# Substitutions in a nanobody against a YCII-related domain protein

The target is a YCII-related domain protein from Actinomycetes.

Target sequence: MSSYLLSVYNPAGSHEREFGPYPNAADMEAAFARTAEFNEFLQNSGTLVFAAGLSAPTLGVTVAPDGALIDGPAFHAESYLGGFWIIRAADFDVATRIAAQAAVACGGKVEVRQMESPED

Starting nanobody, numbered sequentially along the chain: QVQLVESGGGLVQAGGSLRLSCGASGTNFRLYNLGWYRQASGKQRELVASILVSGRTDYADSVKGRFTISRDNAKNTVYLQMNSLKPEDTAVYYCKAWKYSLFLYALYWGQGTQVTVSS

Predicted starting complex, target first:
């Protein structure tokens, strides 16, 4: 069993639009309903380690090694991390199949990366 | 238990000025996009001005150059400075706060404050 990070990236400005990355209220509400159901499935199957949505990138702070504080994200990008799941899966193929369900639920692309451990 | 409360509405002659305020309790405005909307009798609610978490502002064409939105996060308050008021600005003005994240959407409206511009 390994841990995998499933990441959702939102286009820049998504946190400022009325319905986030969704075109309308109905699509947003449907995505939240599907995502809640998916999260419940992960929790009931013992697959979910942790999940969170993140605040707007402009509300963050970047800290340099000298302790300097820079308002906002570390660099300018077209998309920013909007949230994630950490899951347990037997292998990358299983993690990818779970991520396919996450992508359908949230209505967007989901990036899958294995979380490294000393035993890998 | 989040409440948004507008104030500063009233009756004013055309060409006059008003400053609307919207204060929040039970939440922190710093985290939210903020807007002022208005609804004239018999009409749909429309955006007047917004100030986003990035600091970007947007205005309806009908109010550009006359109205200014601003926020004071330390006072948990958003303002609408309305200058050169016209009878067509007569409406109930509503404060809105919203935020989105992957697993959370929050949206709050105030109760509204009446603005009446007489000719």
């Amino acid at each position: 069993m390994s841990s995998y990070l499933l990441s959702v990236y939102n286009p820049a400005g998504s946190h400022e639009r009325e319905f986030g990355p969704y075109p309308n209220a109905a699509d947003m509400e449907a995505a939240f309903a599907r995502t809640a159901e998916f999260n419940e499935f992960l929790q009931n199957s013992g697959t979910l380690v942790f999940a969170a949505g993140l605040s707007a990138p402009t509300l963050g702070v970047t800290v340099a090694p000298d302790g300097a504080l820079i308002d906002g994200p570390a660099f300018h990008a077209e998309s920013y991390l909007g949230g994630f799941w950490i899951i347990r899966a037997a292998d990358f193929d299983v993690a990818t199949r779970i991520a396919a369900q996450a992508a359908v639920a949230c209505g967007g692309k989901v990036e899958v990366r294995q979380m490294e451990s000393p035993e890998d | 238990q989040v409440q948004l409360v507008e104030s500063g509405g009233g009756l004013v002659q055309a060409g006059g000025s008003l400053r609307l305020s919207c204060g929040a309790s039970g939440t922190n405005f710093r985290l939210y996009n903020l807007g002022w909307y208005r609804q004239a009798s018999g009409k749909q609610r429309e955006l007047v001005a917004s100030i986003l978490v990035s600091g970007r502002t947007d205005y309806a064409d009908s109010v550009k150059g006359r109205f200014t939105i601003s926020r004071d996060n330390a006072k948990n308050t958003v303002y609408l400075q309305m200058n050169s008021l016209k009878p067509e600005d007569t409406a109930v003005y509503y404060c809105k706060a919203w935020k989105y994240s992957l697993f959370l959407y929050a949206l709050y409206w105030g109760q509204g404050t009446q603005v009446t511009v007489s000719s």

All structures and binding effects here come from evaluating modelled interfaces, not from measurement.

## Step 1: L104->G

Binder L104, in CDR3, only grazes target F32. Which way does predicted affinity move with L104->G?

Prediction: Hardly at all. Glycine still grazes F32, and binder S101 loses contact with target G53. The leucine side chain seems dispensable. The starting design remains the parent, the best design so far.

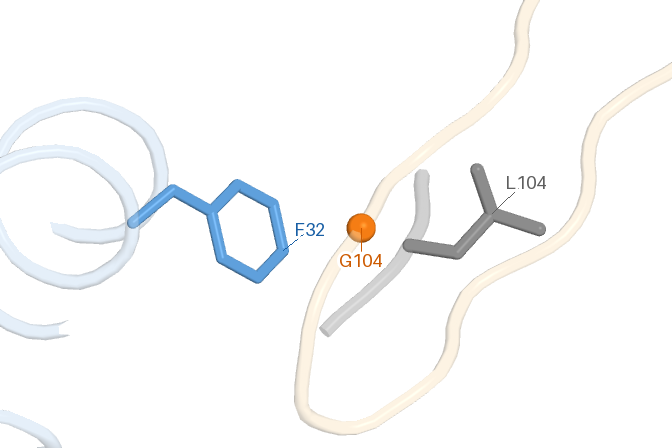
L104->G beside target F32, with the old side chain gray, the new one orange and target residues blue. Dashes in these pictures mark polar contacts in a single prediction; some don't hold up in repeat predictions, and the text doesn't count them.

## Step 2: L104->T

Suppose the same leucine, at the fringe of target F32, becomes a small, polar threonine. What happens to modelled binding?

Prediction: It increases. Threonine also just brushes F32, so the contacts do not explain the gain. This variant becomes the parent.

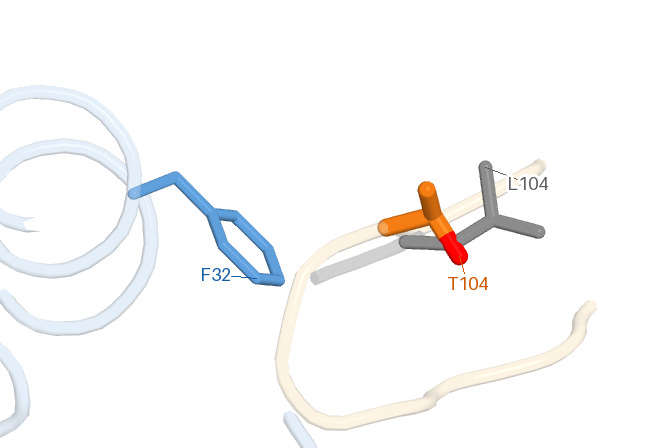
L104->T beside target F32.

## Step 3: Y100->D

Binder Y100, in CDR3, rests against target H15, G20, P21 and F32. Does Y100->D leave predicted binding intact?

Prediction: No, it becomes far worse. No reliable binding arrangement emerges. A short, charged side chain probably cannot replace a ring on this largely nonpolar patch. Y100 stays.

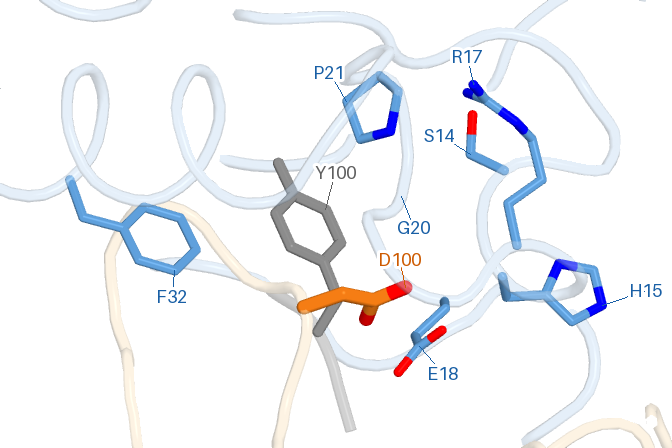
Y100->D with target S14, H15, R17, E18, G20, P21 and F32.

## Step 4: V53->A

Binder V53, in CDR2, touches target E16 and L59. Is V53->A a stronger predicted binder than the parent?

Prediction: No, weaker. Alanine keeps only L59, and binder S54 loses its hydrogen bonds to target E16 and its contact with T58. New contacts from binder K96 to target E18 and binder W98 to the E16 backbone do not compensate. Valine, which may brace the loop, stays.

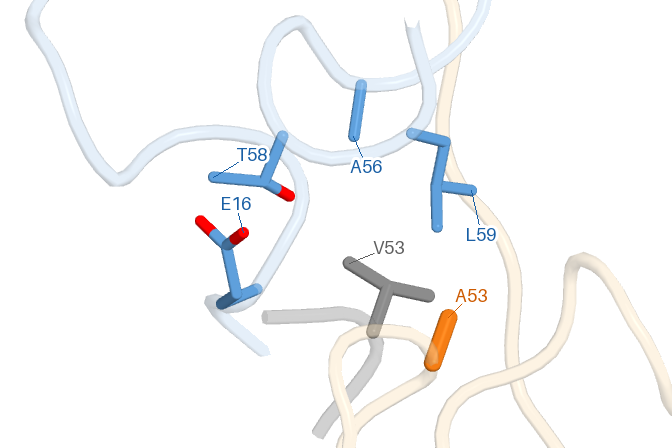
V53->A with target E16, A56, T58 and L59.

## Step 5: S54->A

Binder S54, in CDR2, hydrogen-bonds to target E16 through both backbone and side chain, and touches T58. Is S54->A a predicted gain, loss or neutral change?

Prediction: Loss. Alanine keeps T58 but loses the hydrogen bonds, although binder K96 and W98 gain the same contacts as in step 4. The hydroxyl likely helps anchor the glutamate, and S54 is retained.

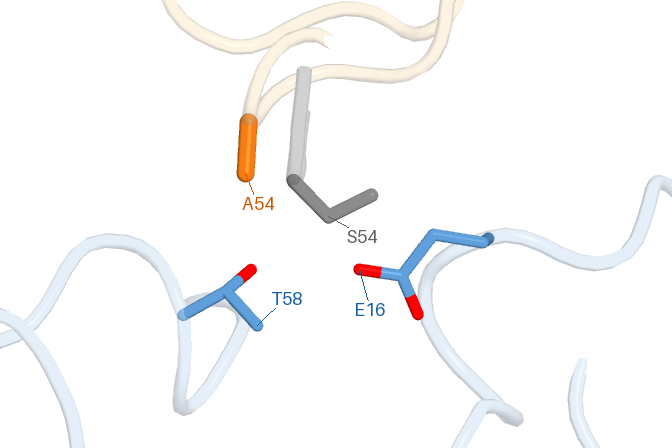
S54->A with target E16 and T58.

## Step 6: V53->S

The parent's V53 lies against target E16 and L59. In which direction does V53->S shift computed affinity?

Prediction: Downward. Serine touches only L59, and binder S54 loses its backbone hydrogen bond to E16. As with alanine, the smaller side chain seems to support its neighbor less well. V53 stays.

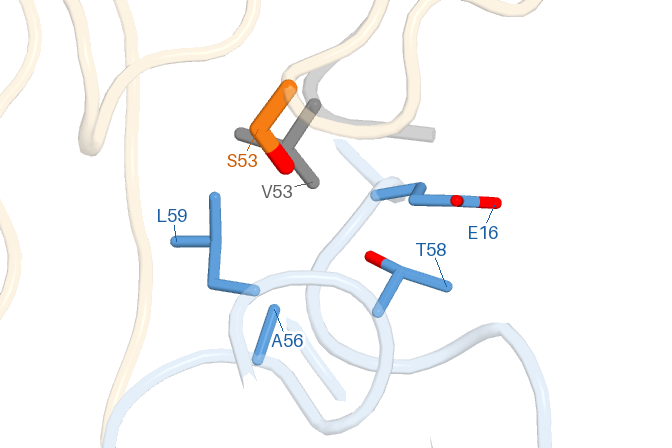
V53->S with target E16, A56, T58 and L59.

## Step 7: L52->Y

Binder L52, in CDR2, contacts target E16. What does introducing L52->Y do to modelled binding?

Prediction: It stays about the same. Tyrosine touches E16 without adding a hydrogen bond, while binder Y100 loses target H15. The parent is unchanged.

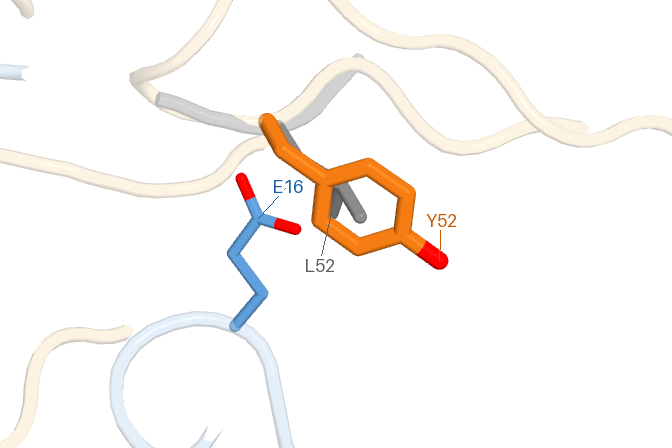
L52->Y beside target E16.

## Step 8: Y100->W

Binder Y100 covers target H15, G20, P21 and F32. Should we expect Y100->W to preserve binding or change it?

Prediction: Change it, for the better. Tryptophan keeps those partners and reaches target N10, S14 and M28, though binder S101 loses target G53. The larger ring system probably fills this site more completely. W100 joins T104 in the new parent.

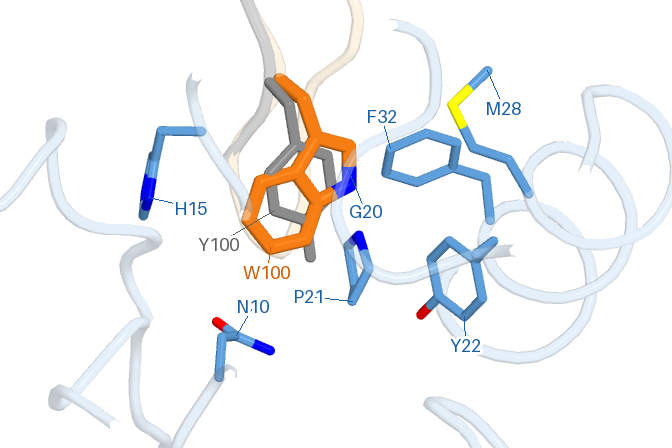
Y100->W with target N10, H15, G20, P21, Y22, M28 and F32.

## Step 9: F103->L

Binder F103, in CDR3, sits against target T35 and the strand residues A51, A52, G53 and W85. Does F103->L outdo the parent in predicted binding?

Prediction: No, it is far weaker. Leucine loses T35 and W85, while binder L102 picks up target G82. Hydrophobicity alone seems insufficient without the ring's reach and flat face. F103 stays.

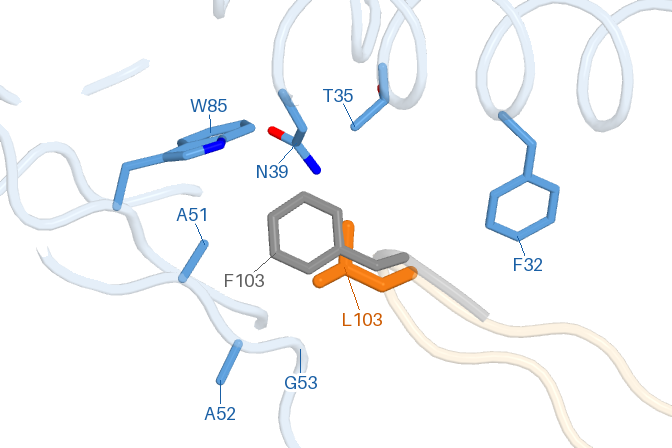
F103->L with target F32, T35, N39, A51, A52, G53 and W85.

## Step 10: F103->Y

F103->Y adds a hydroxyl to the ring that meets target T35, A51, A52, G53 and W85. Is the computed effect a gain, a loss or neutral?

Prediction: Loss. Tyrosine keeps those contacts and hydrogen-bonds to target W85 and the F84 backbone, while binder W100 gains target F19. The contacts do not explain the decline, though burying a hydroxyl may cost more than its bonds repay. F103 stays.

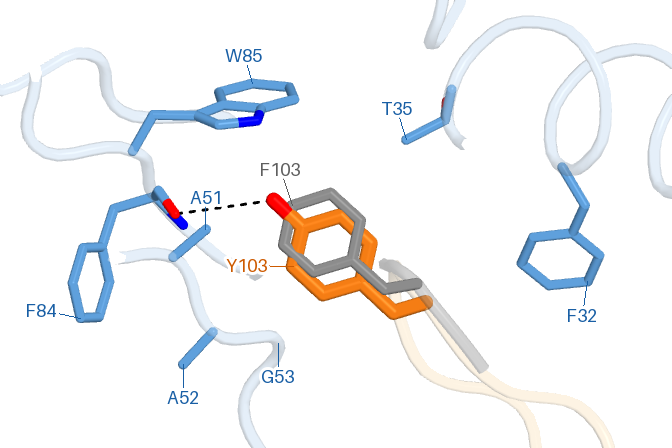
F103->Y with target F32, T35, A51, A52, G53, F84 and W85.

## Step 11: L52->F

Binder L52 leans on target E16. Where does predicted affinity go with L52->F?

Prediction: Essentially nowhere. Phenylalanine touches the same glutamate and, like tyrosine, finds no new partner. The parent keeps leucine.

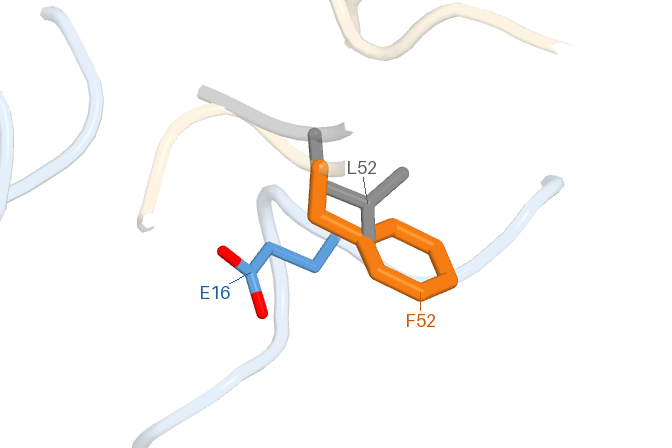
L52->F beside target E16.

## Step 12: W100->F

Binder W100 spans target N10, S14, H15, G20, P21, M28 and F32. What happens to modelled binding with W100->F?

Prediction: It decreases sharply. Phenylalanine gains Y22 but loses N10, S14, H15 and M28. Elsewhere, binder L102 gains target W85, and binder R56 loses its salt bridge to target E16. The smaller ring probably underfills the site, so W100 stays.

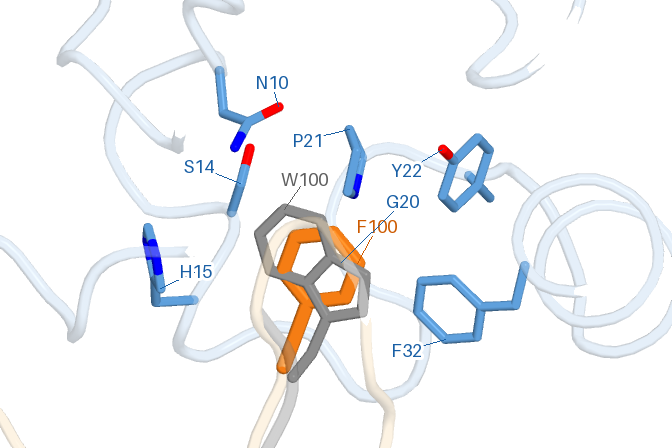
W100->F with target N10, S14, H15, G20, P21, Y22 and F32.

## Step 13: S101->E

Binder S101, in CDR3, only skims target H15, F32 and L54. Does S101->E alter predicted binding?

Prediction: No, it is left roughly intact. Glutamate settles against target L54, while the salt bridge from binder R56 to target E16 disappears. These changes may offset each other, or both may matter little. S101 stays.

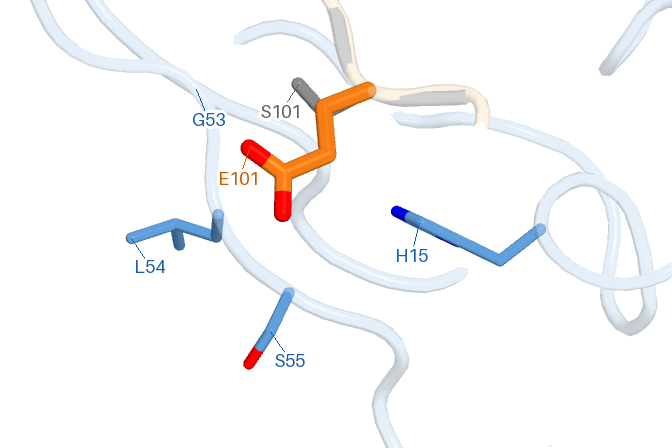
S101->E with target H15, G53, L54 and S55.

## Step 14: L102->G

Binder L102, in CDR3, contacts target strand residues V8 and G83. Is L102->G expected to bind more strongly than the parent?

Prediction: No, far more weakly. The model cannot place the binder with confidence. Glycine removes a hydrophobic anchor and may also loosen the loop. L102 is retained.

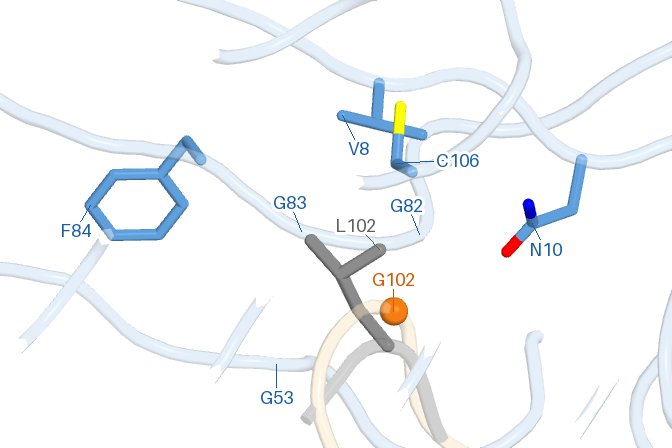
L102->G with target V8, N10, G53, G82, G83, F84 and C106.

## Step 15: R30->W

Binder R30, in CDR1, hydrogen-bonds to the backbone of target L59. Would you label R30->W a predicted gain, a loss or neutral?

Prediction: Neutral. Tryptophan trades the hydrogen bond for packing against L59, perhaps an even exchange, and binder R56 again loses its salt bridge to target E16. R30 stays.

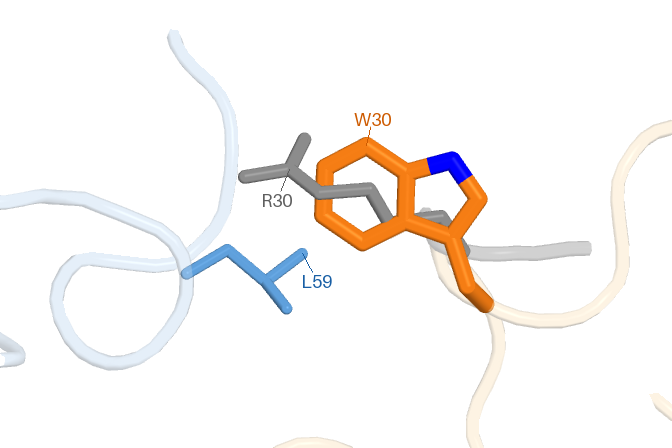
R30->W beside target L59.

## Step 16: Y105->G

Binder Y105, in CDR3, hydrogen-bonds to the backbone of target E18 and touches the helical residues M28 and F32. Which way does Y105->G move computed affinity?

Prediction: Steeply downward. No dependable complex is modelled. Glycine offers neither ring nor hydroxyl, and this step cannot separate their contributions. Y105 stays.

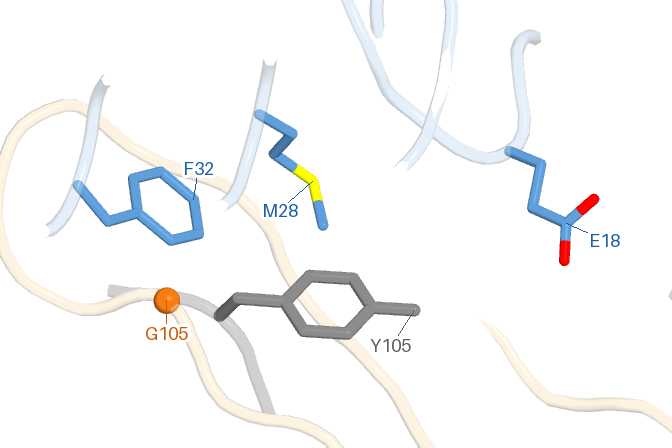
Y105->G with target E18, M28 and F32.

## Step 17: W98->L

Binder W98, in CDR3, lies alongside target E18. How does modelled binding respond to W98->L?

Prediction: It falls greatly. The binder's placement becomes uncertain. Leucine lacks the broad indole ring and its hydrogen-bond donor, either of which may help hold this target loop. W98 stays.

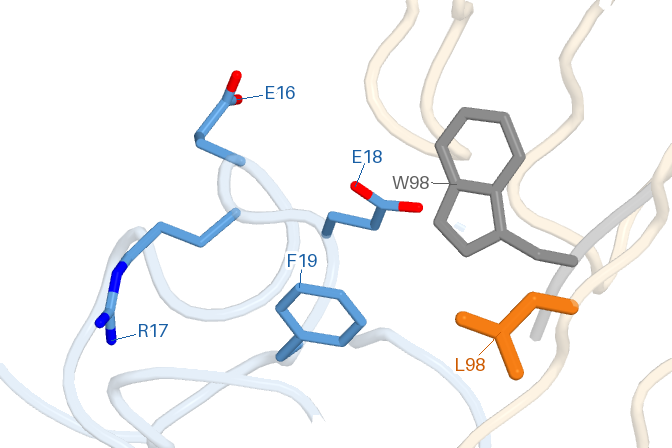
W98->L with target E16, R17, E18 and F19.

## Step 18: L52->A

Binder L52 still touches target E16. Should we expect L52->A to leave binding intact or change it?

Prediction: Change it, for the better. Alanine keeps the E16 contact, so the contacts do not explain the gain. Simple relief of crowding is doubtful, since larger rings were tolerated. The substitution is carried forward.

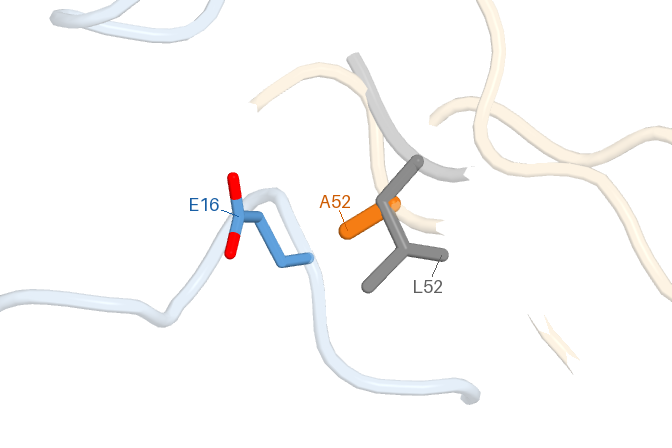
L52->A beside target E16.

## What this target wants from a binder

The best design combines L104->T, Y100->W and L52->A, and is predicted to bind far better than the starting nanobody.

Final sequence: QVQLVESGGGLVQAGGSLRLSCGASGTNFRLYNLGWYRQASGKQRELVASIAVSGRTDYADSVKGRFTISRDNAKNTVYLQMNSLKPEDTAVYYCKAWKWSLFTYALYWGQGTQVTVSS

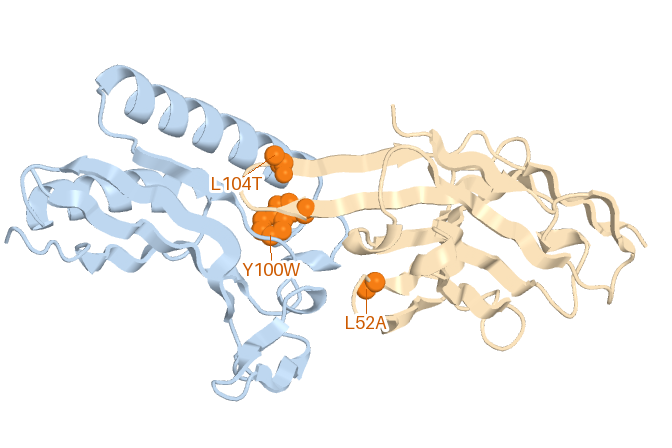
The final complex, with the target pale blue, the binder pale orange and side chains that differ from the start as orange spheres.

The predictions favor large, mostly aromatic anchors in CDR3. Binder position 100 does best with tryptophan, reaching from target N10 and H15 to M28 and F32. Position 103 prefers phenylalanine against target G53 and W85, with leucine beside it at 102 on target V8 and G83. Binder W98 and Y105 combine packing with hydrogen bonds to the target backbone at R17 and E18, respectively.

Around target E16, the predictions favor binder S54 as a hydrogen-bond partner, V53 as its nonpolar neighbor and alanine at 52. Threonine is preferred at binder position 104, for reasons the contacts leave open, while positions 30 and 101 tolerate the substitutions tried.

The modelled results argue against shrinking the CDR3 anchors or V53, placing aspartate at 100, removing the hydroxyl at 54, or adding one at 103, even when it makes new hydrogen bonds.